# Substitutions in a minibinder against a Schistocerca methyltransferase-like protein

Target sequence: MFRTTLFPRTMLVAITRYLLDNPKTVCGFHVLDVGSGSGACAIAAAKAGAQSVTADDIDPVAGEAILLNCSLNQVNVNVSLNDIIGKTCFEWDIILLGDVLYDTEFAQRLQPWIKSLQNVGKTIFVGDPGRHAMNVIPKGNLQLLATYSLPPQTNLENRGFSTAFVWKIL

Starting binder sequence: NRLEKIGKRKEKATPKTQEEIFDLLDQFMDDAREELEPYKGPEDKKERKKILQELLEDFYEQAEHKLDRQ

Computed backbone of the complex, before any changes:
């Protein structure tokens, strides 16, 4: 219901809900949404009052979906198709990883980048429904911020997950 | 401009029409996934662009029809 009036049903990303429930998380900050897909986290960050939002995804289908979704939600988000993984991200204060840890090999590629961003003071949030790939990040480096129930309507996208988590990287 | 007008009109639409337009966005993503599946290589860039442009036009037309009908 809440998601239906703001986002497509395929936007079952826990960070999206977390940001809308906790707008001070991003209000006034420069935000990057990595692997943005349809732009759910980016749009939530814009609605929560972020100073600027960039939605990054290398897939041109995602780029078009983000533009459609931004217009349908009446927000302005910068769309980038650049491969941003491994970059310094000087422009942004906050990095959102909404649901990008979908397999272990890709998560192993991301982990050193996440560490480097944390080492230079970036604030990093991760959304995850409990996939095995999340185990690549040491549990001592994760602070649980929220747990949400997932609706059953998107069974293929859910793959049997009933909950999703929002983590902050320590 | 066409997308901006759709977005503004959607904001004034009934909740049912708003939901139907978000369903069209889901359909766009599903259709793009399916139709672009055979065209993954660098040699397919023009065909992917053509297919994507056709799917965007379908989205615009269907969204406008929903808005006109309310």
């Amino acid at each position: 219901m809440f998601r239906t009036t703001l986002f497509p049903r395929t936007m079952l990303v826990a960070i999206t809900r977390y940001l809308l429930d906790n707008p001070k998380t991003v209000c006034g900050f420069h935000v990057l949404d990595v692997g943005s897909g349809s732009g759910a986290c980016a749009i939530a960050a814009a609605k929560a009052g972020a100073q600027s939002v960039t939605a990054d995804d290398i897939d041109p289908v995602a780029g078009e979906a983000i533009l459609l979704n931004c217009s349908l939600n009446q927000v302005n988000v910068n769309v980038s198709l650049n491969d941003i993984i491994g970059k310094t991200c000087f422009e942004w204060d906050i990095i959102l990883l909404g649901d990008v840890l979908y397999d272990t090999e890709f998560a192993q590629r991301l982990q050193p980048w996440i560490k480097s961003l944390q080492n230079v003071g970036k604030t990093i949030f991760v959304g995850d429904p409990g996939r095995h790939a999340m185990n690549v990040i040491p549990k001592g480096n994760l602070q649980l911020l929220a747990t949400y129930s997932l609706p059953p309507q998107t069974n293929l996208e859910n793959r049997g997950f009933s909950t999703a988590f929002v983590w902050k990287i320590l | 401009n066409r997308l901006e007008k759709i977005g503004k009109r959607k904001e004034k639409a009934t909740p049912k029409t708003q939901e139907e337009i978000f369903d069209l966005l889901d359909q766009f993503m599903d259709d793009a996934r399916e139709e672009l599946e055979p065209y993954k290589g660098p040699e397919d860039k023009k065909e992917r662009k053509k297919i994507l442009q056709e799917l965007l036009e379908d989205f615009y037309e269907q969204a406008e029809h929903k808005l006109d009908r309310q």

The target was the electron transfer flavoprotein beta subunit lysine methyltransferase-like protein, isoform X2, from Schistocerca, or possibly one domain of it. The site centered on a target helix bearing the nonpolar Val61, Ala65, Leu68 and Leu72, bordered by acidic Asp59 and Glu64, polar Ser38 and Gln74, and the stretch from Thr5 to Arg9.

The 70-residue binder began with three helices at the interface. Its first lay near target Leu72, its second ran from target Leu6 and Pro8 to Val61, and its third covered target Glu64 and Leu68. All structures and binding effects described here were computed, and none was measured.

## F22Y

F22Y gave a large predicted loss against the starting design, which remained the current lead. Binder Phe22 had nestled among target Leu6, Phe7, Pro8 and Leu72. Tyrosine formed a hydrogen bond to target Asn73 but gave up that packing, and binder Leu25 and Asp26 both lost target Pro8. In this background, accommodating the hydroxyl may have displaced the ring.

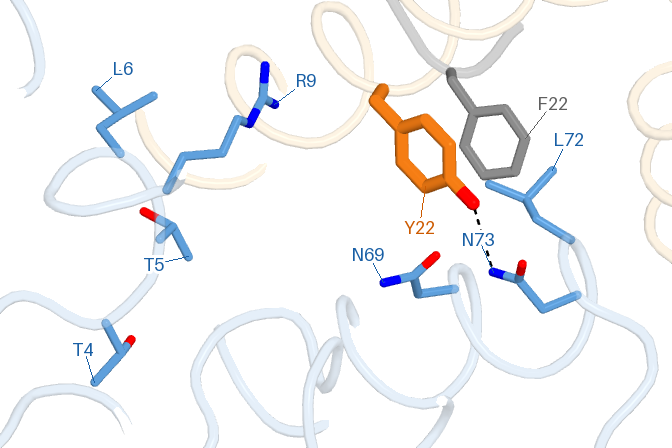
F22Y near target Leu6, Leu72 and Asn73, with the old side chain gray, the new one orange and target residues blue. The close-ups each come from a single predicted structure, whose polar contacts are dashed; the text goes by what most predictions agree on, which may be fewer bonds.

## K8Q/K10W/L56R

The K8Q/K10W/L56R mutant was much less likely to bind, by the model. Binder Trp10 reached target Leu6 but lacked lysine's hydrogen bond to the target Leu72 backbone. Binder Arg56 exchanged packing against target Glu64 and Leu68 for a salt bridge to Glu64, while position 8 stayed peripheral. Uncovering Leu68 may have been costly, but no substitution was tested alone.

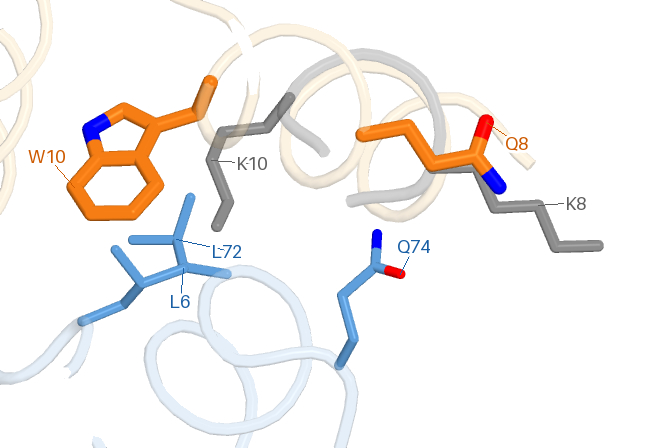
K10W and K8Q with target Leu6, Leu72 and Gln74.

## E19D/F28M/A32D

E19D/F28M/A32D was predicted to diminish binding sharply, and the mutant could not be placed reliably. Binder Phe28 had rested against target Glu64 and Leu68, and binder Ala32 against target Val61, whereas position 19 had no lasting partner. Losing the aromatic ring or putting a carboxylate beside valine could each have spoiled the packing.

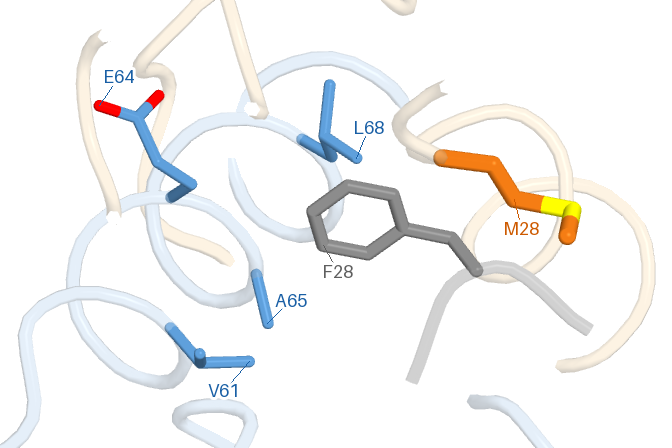
F28M overlaid on the earlier pose, with target Val61, Glu64, Ala65 and Leu68.

## M29Q/F59L/Y60P

M29Q/F59L/Y60P brought a large predicted loss and no dependable binding geometry. Binder Met29 had contacted target Ser38 and Ala65, and binder Phe59 had covered target Leu68, which the neighboring Tyr60 only grazed. Proline lacks the backbone hydrogen that a helix needs and may have disrupted the third helix, though the more polar Gln29 or smaller Leu59 could also have contributed.

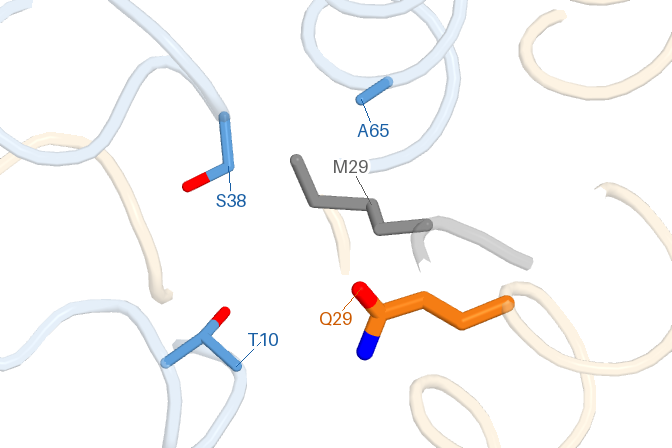
M29Q overlaid on the earlier pose, with target Thr10, Ser38 and Ala65.

## L3F

With L3F, the model found binding far less likely and the binder's position uncertain. Binder Leu3 had fitted against target Leu68 and Ser71, with a backbone hydrogen bond to the serine. Since phenylalanine is also hydrophobic, the result suggested a limit on size or shape here.

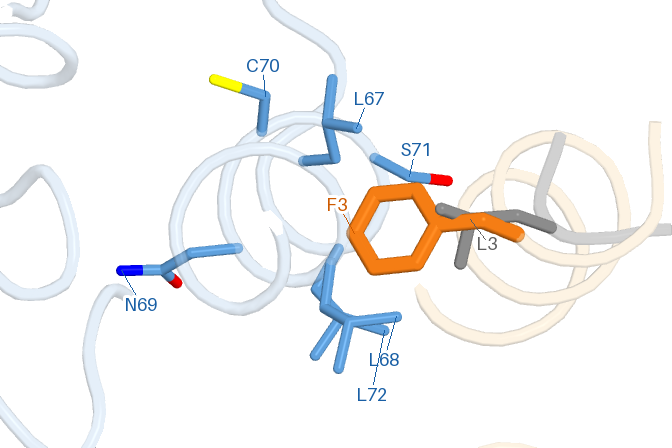
L3F overlaid on the earlier pose, with target Leu68, Ser71 and Leu72.

## D26F

D26F produced a steep predicted loss. Binder Asp26 had lain against target Pro8 and hydrogen-bonded to target Thr10 and the Arg9 backbone. Phenylalanine cannot make those bonds and touched target Ser38 instead, while binder Phe22 lost target Leu72. The new ring apparently did not repay the loss of a polar attachment.

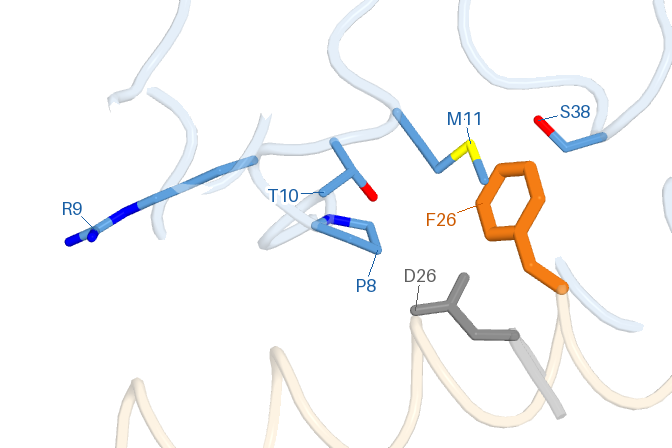
D26F with target Pro8, Arg9, Thr10 and Ser38.

## P15E

P15E was predicted to diminish binding greatly. Binder Pro15 had no persistent target contact, and glutamate merely brushed target Thr5, so the contacts did not explain the result. Proline may have helped set the start of the second helix.

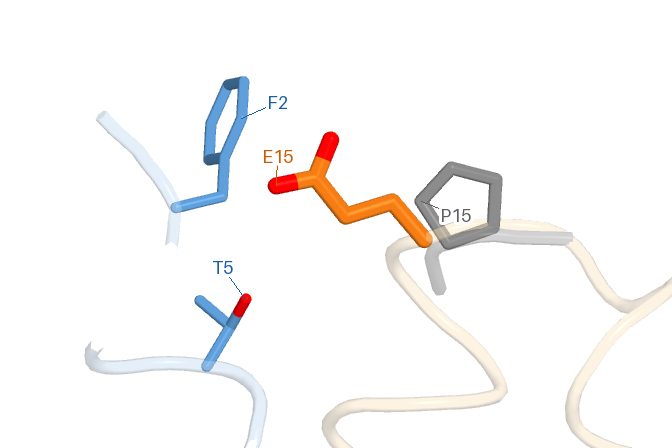
P15E with target Phe2 and Thr5.

## E11V/L25I/A32W

E11V/L25I/A32W made binding much less likely, by the model, and yielded no trustworthy complex. Binder Leu25 had sat centrally among target Pro8, Ala65, Leu68 and Asn69, with binder Glu11 on target Gln74 and binder Ala32 on target Val61. Isoleucine's branching near the backbone or tryptophan's bulk might have upset the fit, but their effects could not be separated from valine's.

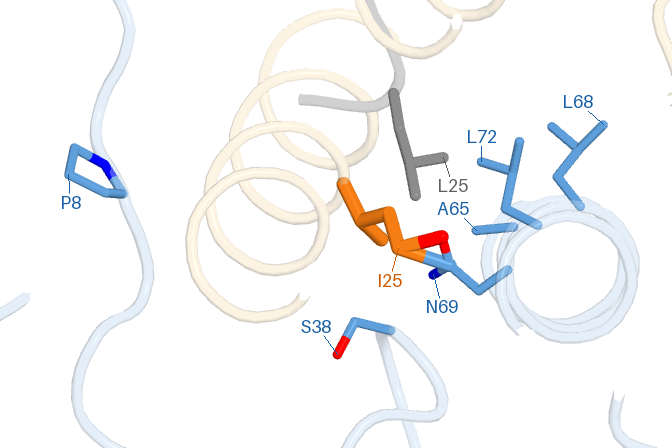
L25I with target Pro8, Ala65, Leu68 and Asn69.

## L36R

L36R led to a large predicted loss, leaving the binding mode unresolved. Binder Leu36 had only skimmed target Val61, too little contact to explain the outcome. A long, charged side chain may have been unwelcome near that valine or within the binder's own fold.

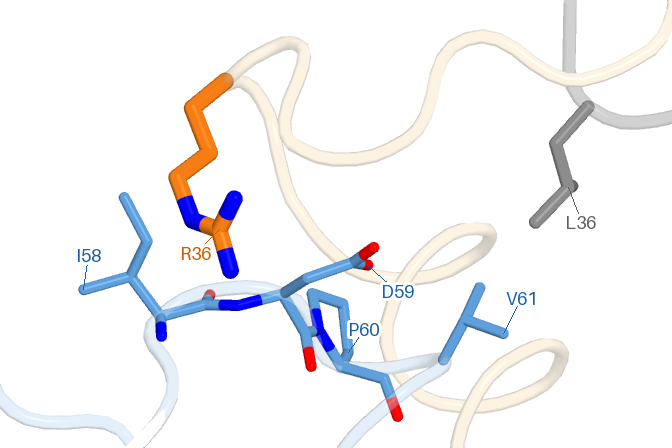
L36R overlaid on the earlier pose, with target Asp59, Pro60 and Val61.

## K10F/E11Q/F22Y

K10F/E11Q/F22Y gave a predicted gain and became the current lead, carrying all three substitutions forward. Binder Phe10 kept the packing against target Leu72, while binder Gln11 took over the hydrogen bond to that residue's backbone and still touched target Gln74. Binder Tyr22 retained the old ring's contacts, added target Thr5, and hydrogen-bonded to target Asn73 and the Leu6 backbone.

F22Y alone had been a large predicted loss, so its effect appeared to depend on its surroundings. Phe10 and Gln11 may have let the tyrosine satisfy its hydroxyl without sacrificing packing, although the gain could be assigned only to the combination.

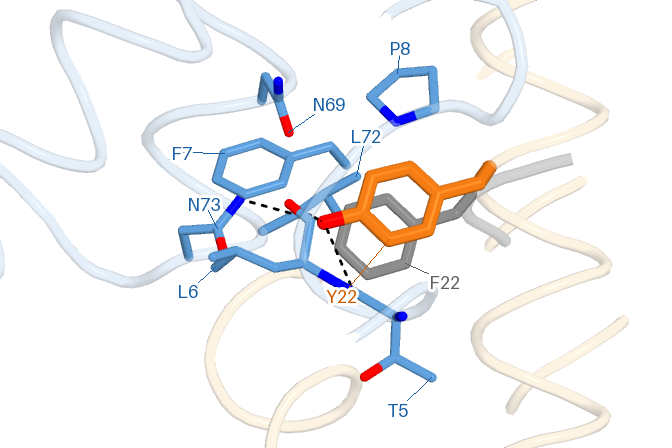
F22Y with target Thr5, Leu6, Phe7, Pro8, Leu72 and Asn73.

## Q11I

Q11I was a predicted loss against the new lead and was dropped. Binder Ile11 still touched target Gln74 but could not donate glutamine's hydrogen bond to the target Leu72 backbone. This single substitution suggested that the amide offered something packing alone did not.

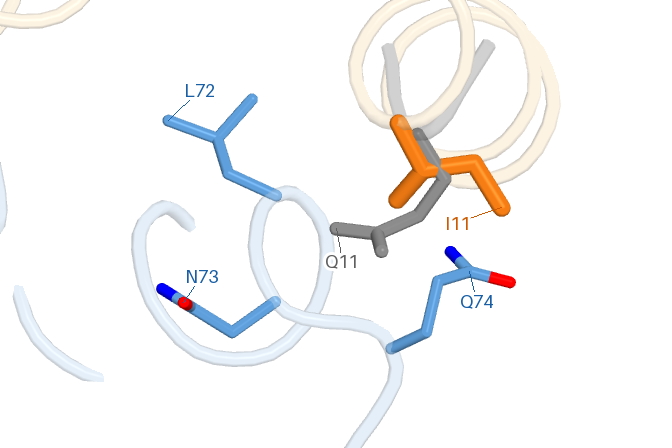
Q11I with target Leu72, Asn73 and Gln74.

## A32G

A32G was predicted to boost binding and joined the current lead. Without its methyl group, binder residue 32 hardly reached target Val61. Elsewhere, binder Phe28 gained target Ala65, binder Leu52 gained target Pro60, and binder Met29 moved from target Val61 to Ser38. Glycine usually destabilizes a helix, but here the extra room may have let neighboring side chains settle closer.

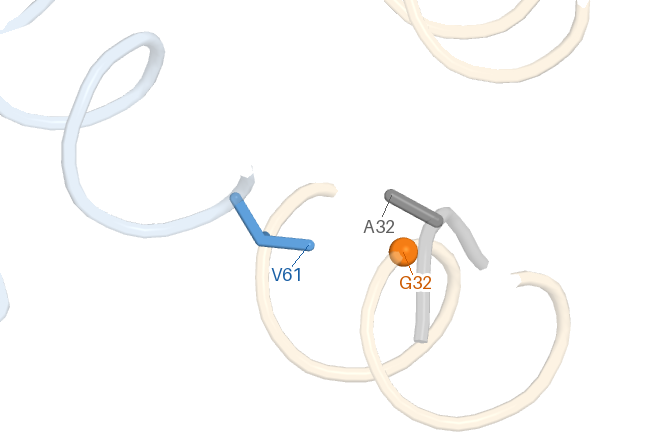
A32G beside target Val61.

## D30E

D30E left predicted binding about the same and was not kept. Neither acid at binder position 30 held a steady contact with the target, consistent with a position that tolerated extra length at the same charge.

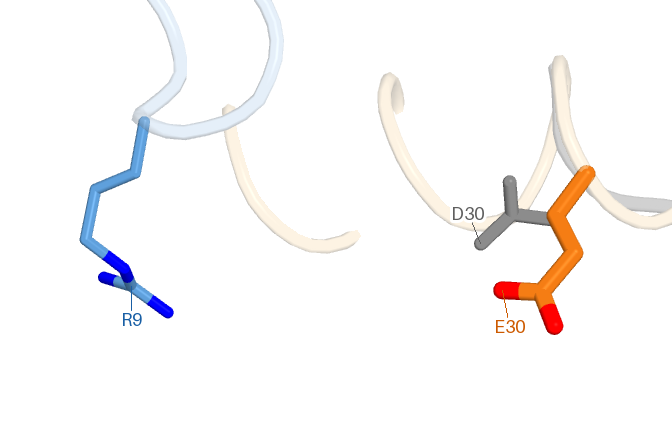
D30E with target Arg9.

## R33K

The R33K mutant was about as likely to bind as the current lead, by the model, and arginine stayed. Binder Arg33 had formed a salt bridge with target Asp59 and leaned on target Val61, whereas lysine only grazed the valine. The bridge therefore seemed to contribute little, as is common for ion pairs exposed to water.

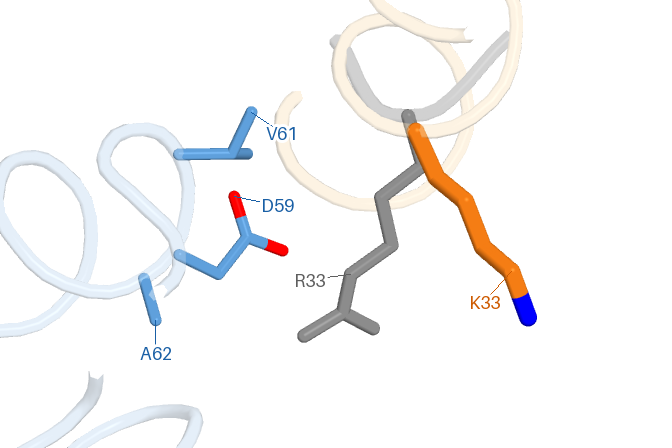
R33K with target Asp59, Val61 and Ala62.

## L36M

L36M made no clear difference to predicted binding and was not adopted. Binder Leu36 had been at the fringe of target Pro60 and Val61, and methionine made fuller contact with Val61 without evident benefit. Together with L36R in the earlier background, this suggested a preference for nonpolar side chains here.

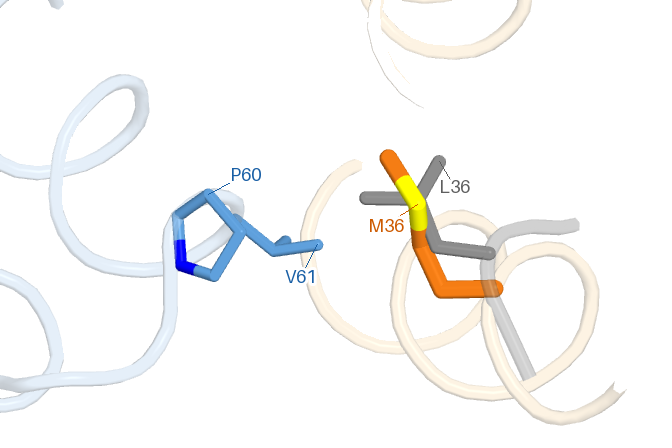
L36M with target Pro60 and Val61.

## G7E/Q18M/L56Y

G7E/Q18M/L56Y caused a large predicted loss, with no reliable placement on the target. Binder Gly7 had lightly touched target Ser71, Leu72 and Gln74, binder Leu56 had covered target Glu64 and Leu68, and position 18 had no stable partner. Glutamate or tyrosine could have crowded the target helix, though neither was isolated.

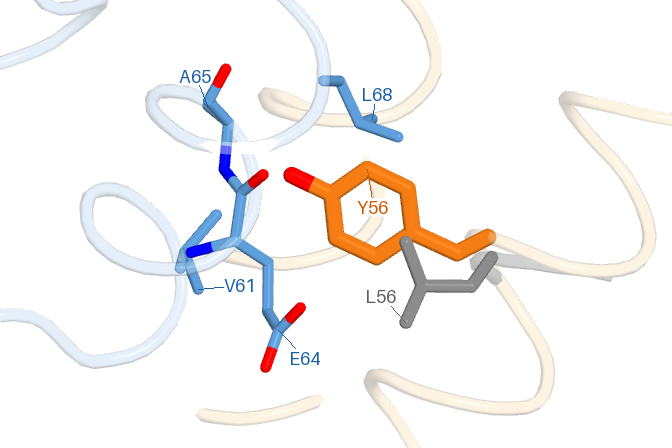
L56Y overlaid on the earlier pose, with target Val61, Glu64, Ala65 and Leu68.

## L56V

L56V was roughly neutral for predicted binding, so the current lead stood. The shorter binder Val56 kept target Glu64 but no longer reached target Leu68. That contact thus appeared dispensable here, and its removal alone was unlikely to explain the predicted losses of the mutants containing Arg56 or Tyr56.

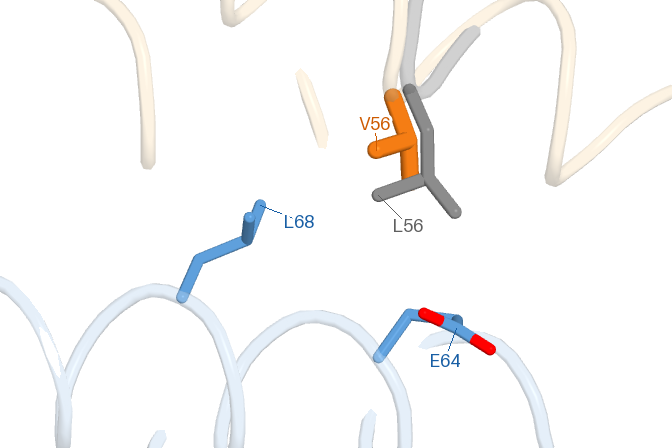
L56V with target Glu64 and Leu68.

## K8L/P15Q/Q18Y

K8L/P15Q/Q18Y was predicted to diminish binding severely, and the complex was poorly defined. Binder Lys8 had scarcely met target Gln74, and binder Pro15 and Gln18 had no steady partners, so contacts offered no explanation. As with P15E, removing the proline may have altered the binder's shape, although the other substitutions could have mattered too.

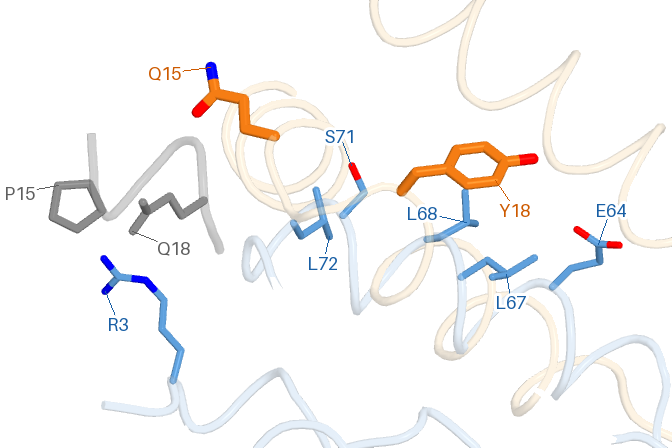
Q18Y and P15Q overlaid on the earlier pose, with target Arg3, Leu68, Ser71 and Leu72.

## The resulting design and the target's preferences

The best design was K10F/E11Q/F22Y/A32G, a large predicted gain over the start with a confidently modelled interface.

Final binder sequence: NRLEKIGKRFQKATPKTQEEIYDLLDQFMDDGREELEPYKGPEDKKERKKILQELLEDFYEQAEHKLDRQ

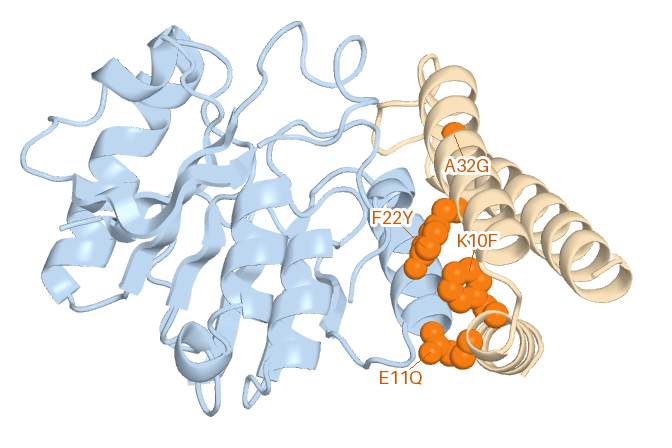
The whole final complex, with the target pale blue, the binder pale orange and side chains that differ from the start as orange spheres.

The predictions favored a hydrophobic binder face along the target helix from Val61 to Leu72. Binder Leu3, Leu25, Phe28, Leu56 and Phe59 surrounded target Leu68, while binder Phe10, Ile21 and Tyr22 enclosed target Leu72. Binder Met29 covered target Ser38 and Ala65, and binder Leu52 met target Pro60 and Val61. Several of these roles rested on modelled contacts alone, without a single substitution to test them.

At the Leu72 end of the site, the predictions favored aromatic rings at binder positions 10 and 22 together with a hydrogen-bond donor at 11. Tyr22 was favored only in that company, and its hydrogen bonds were not evident in the final model. Opposite target Val61, the preference was for glycine at binder position 32 and leucine or methionine at 36. Conservative substitutions at 30, 33 and 56 were tolerated.

On the binder, the predictions argued against phenylalanine at 3, arginine at 36, isoleucine at 11 and replacing Pro15. They also favored aspartate over phenylalanine at 26, although its early hydrogen bonds were not among the final contacts. Overall, the target appeared to want close nonpolar packing without excess bulk, supported by a hydrogen bond to its Leu72 backbone.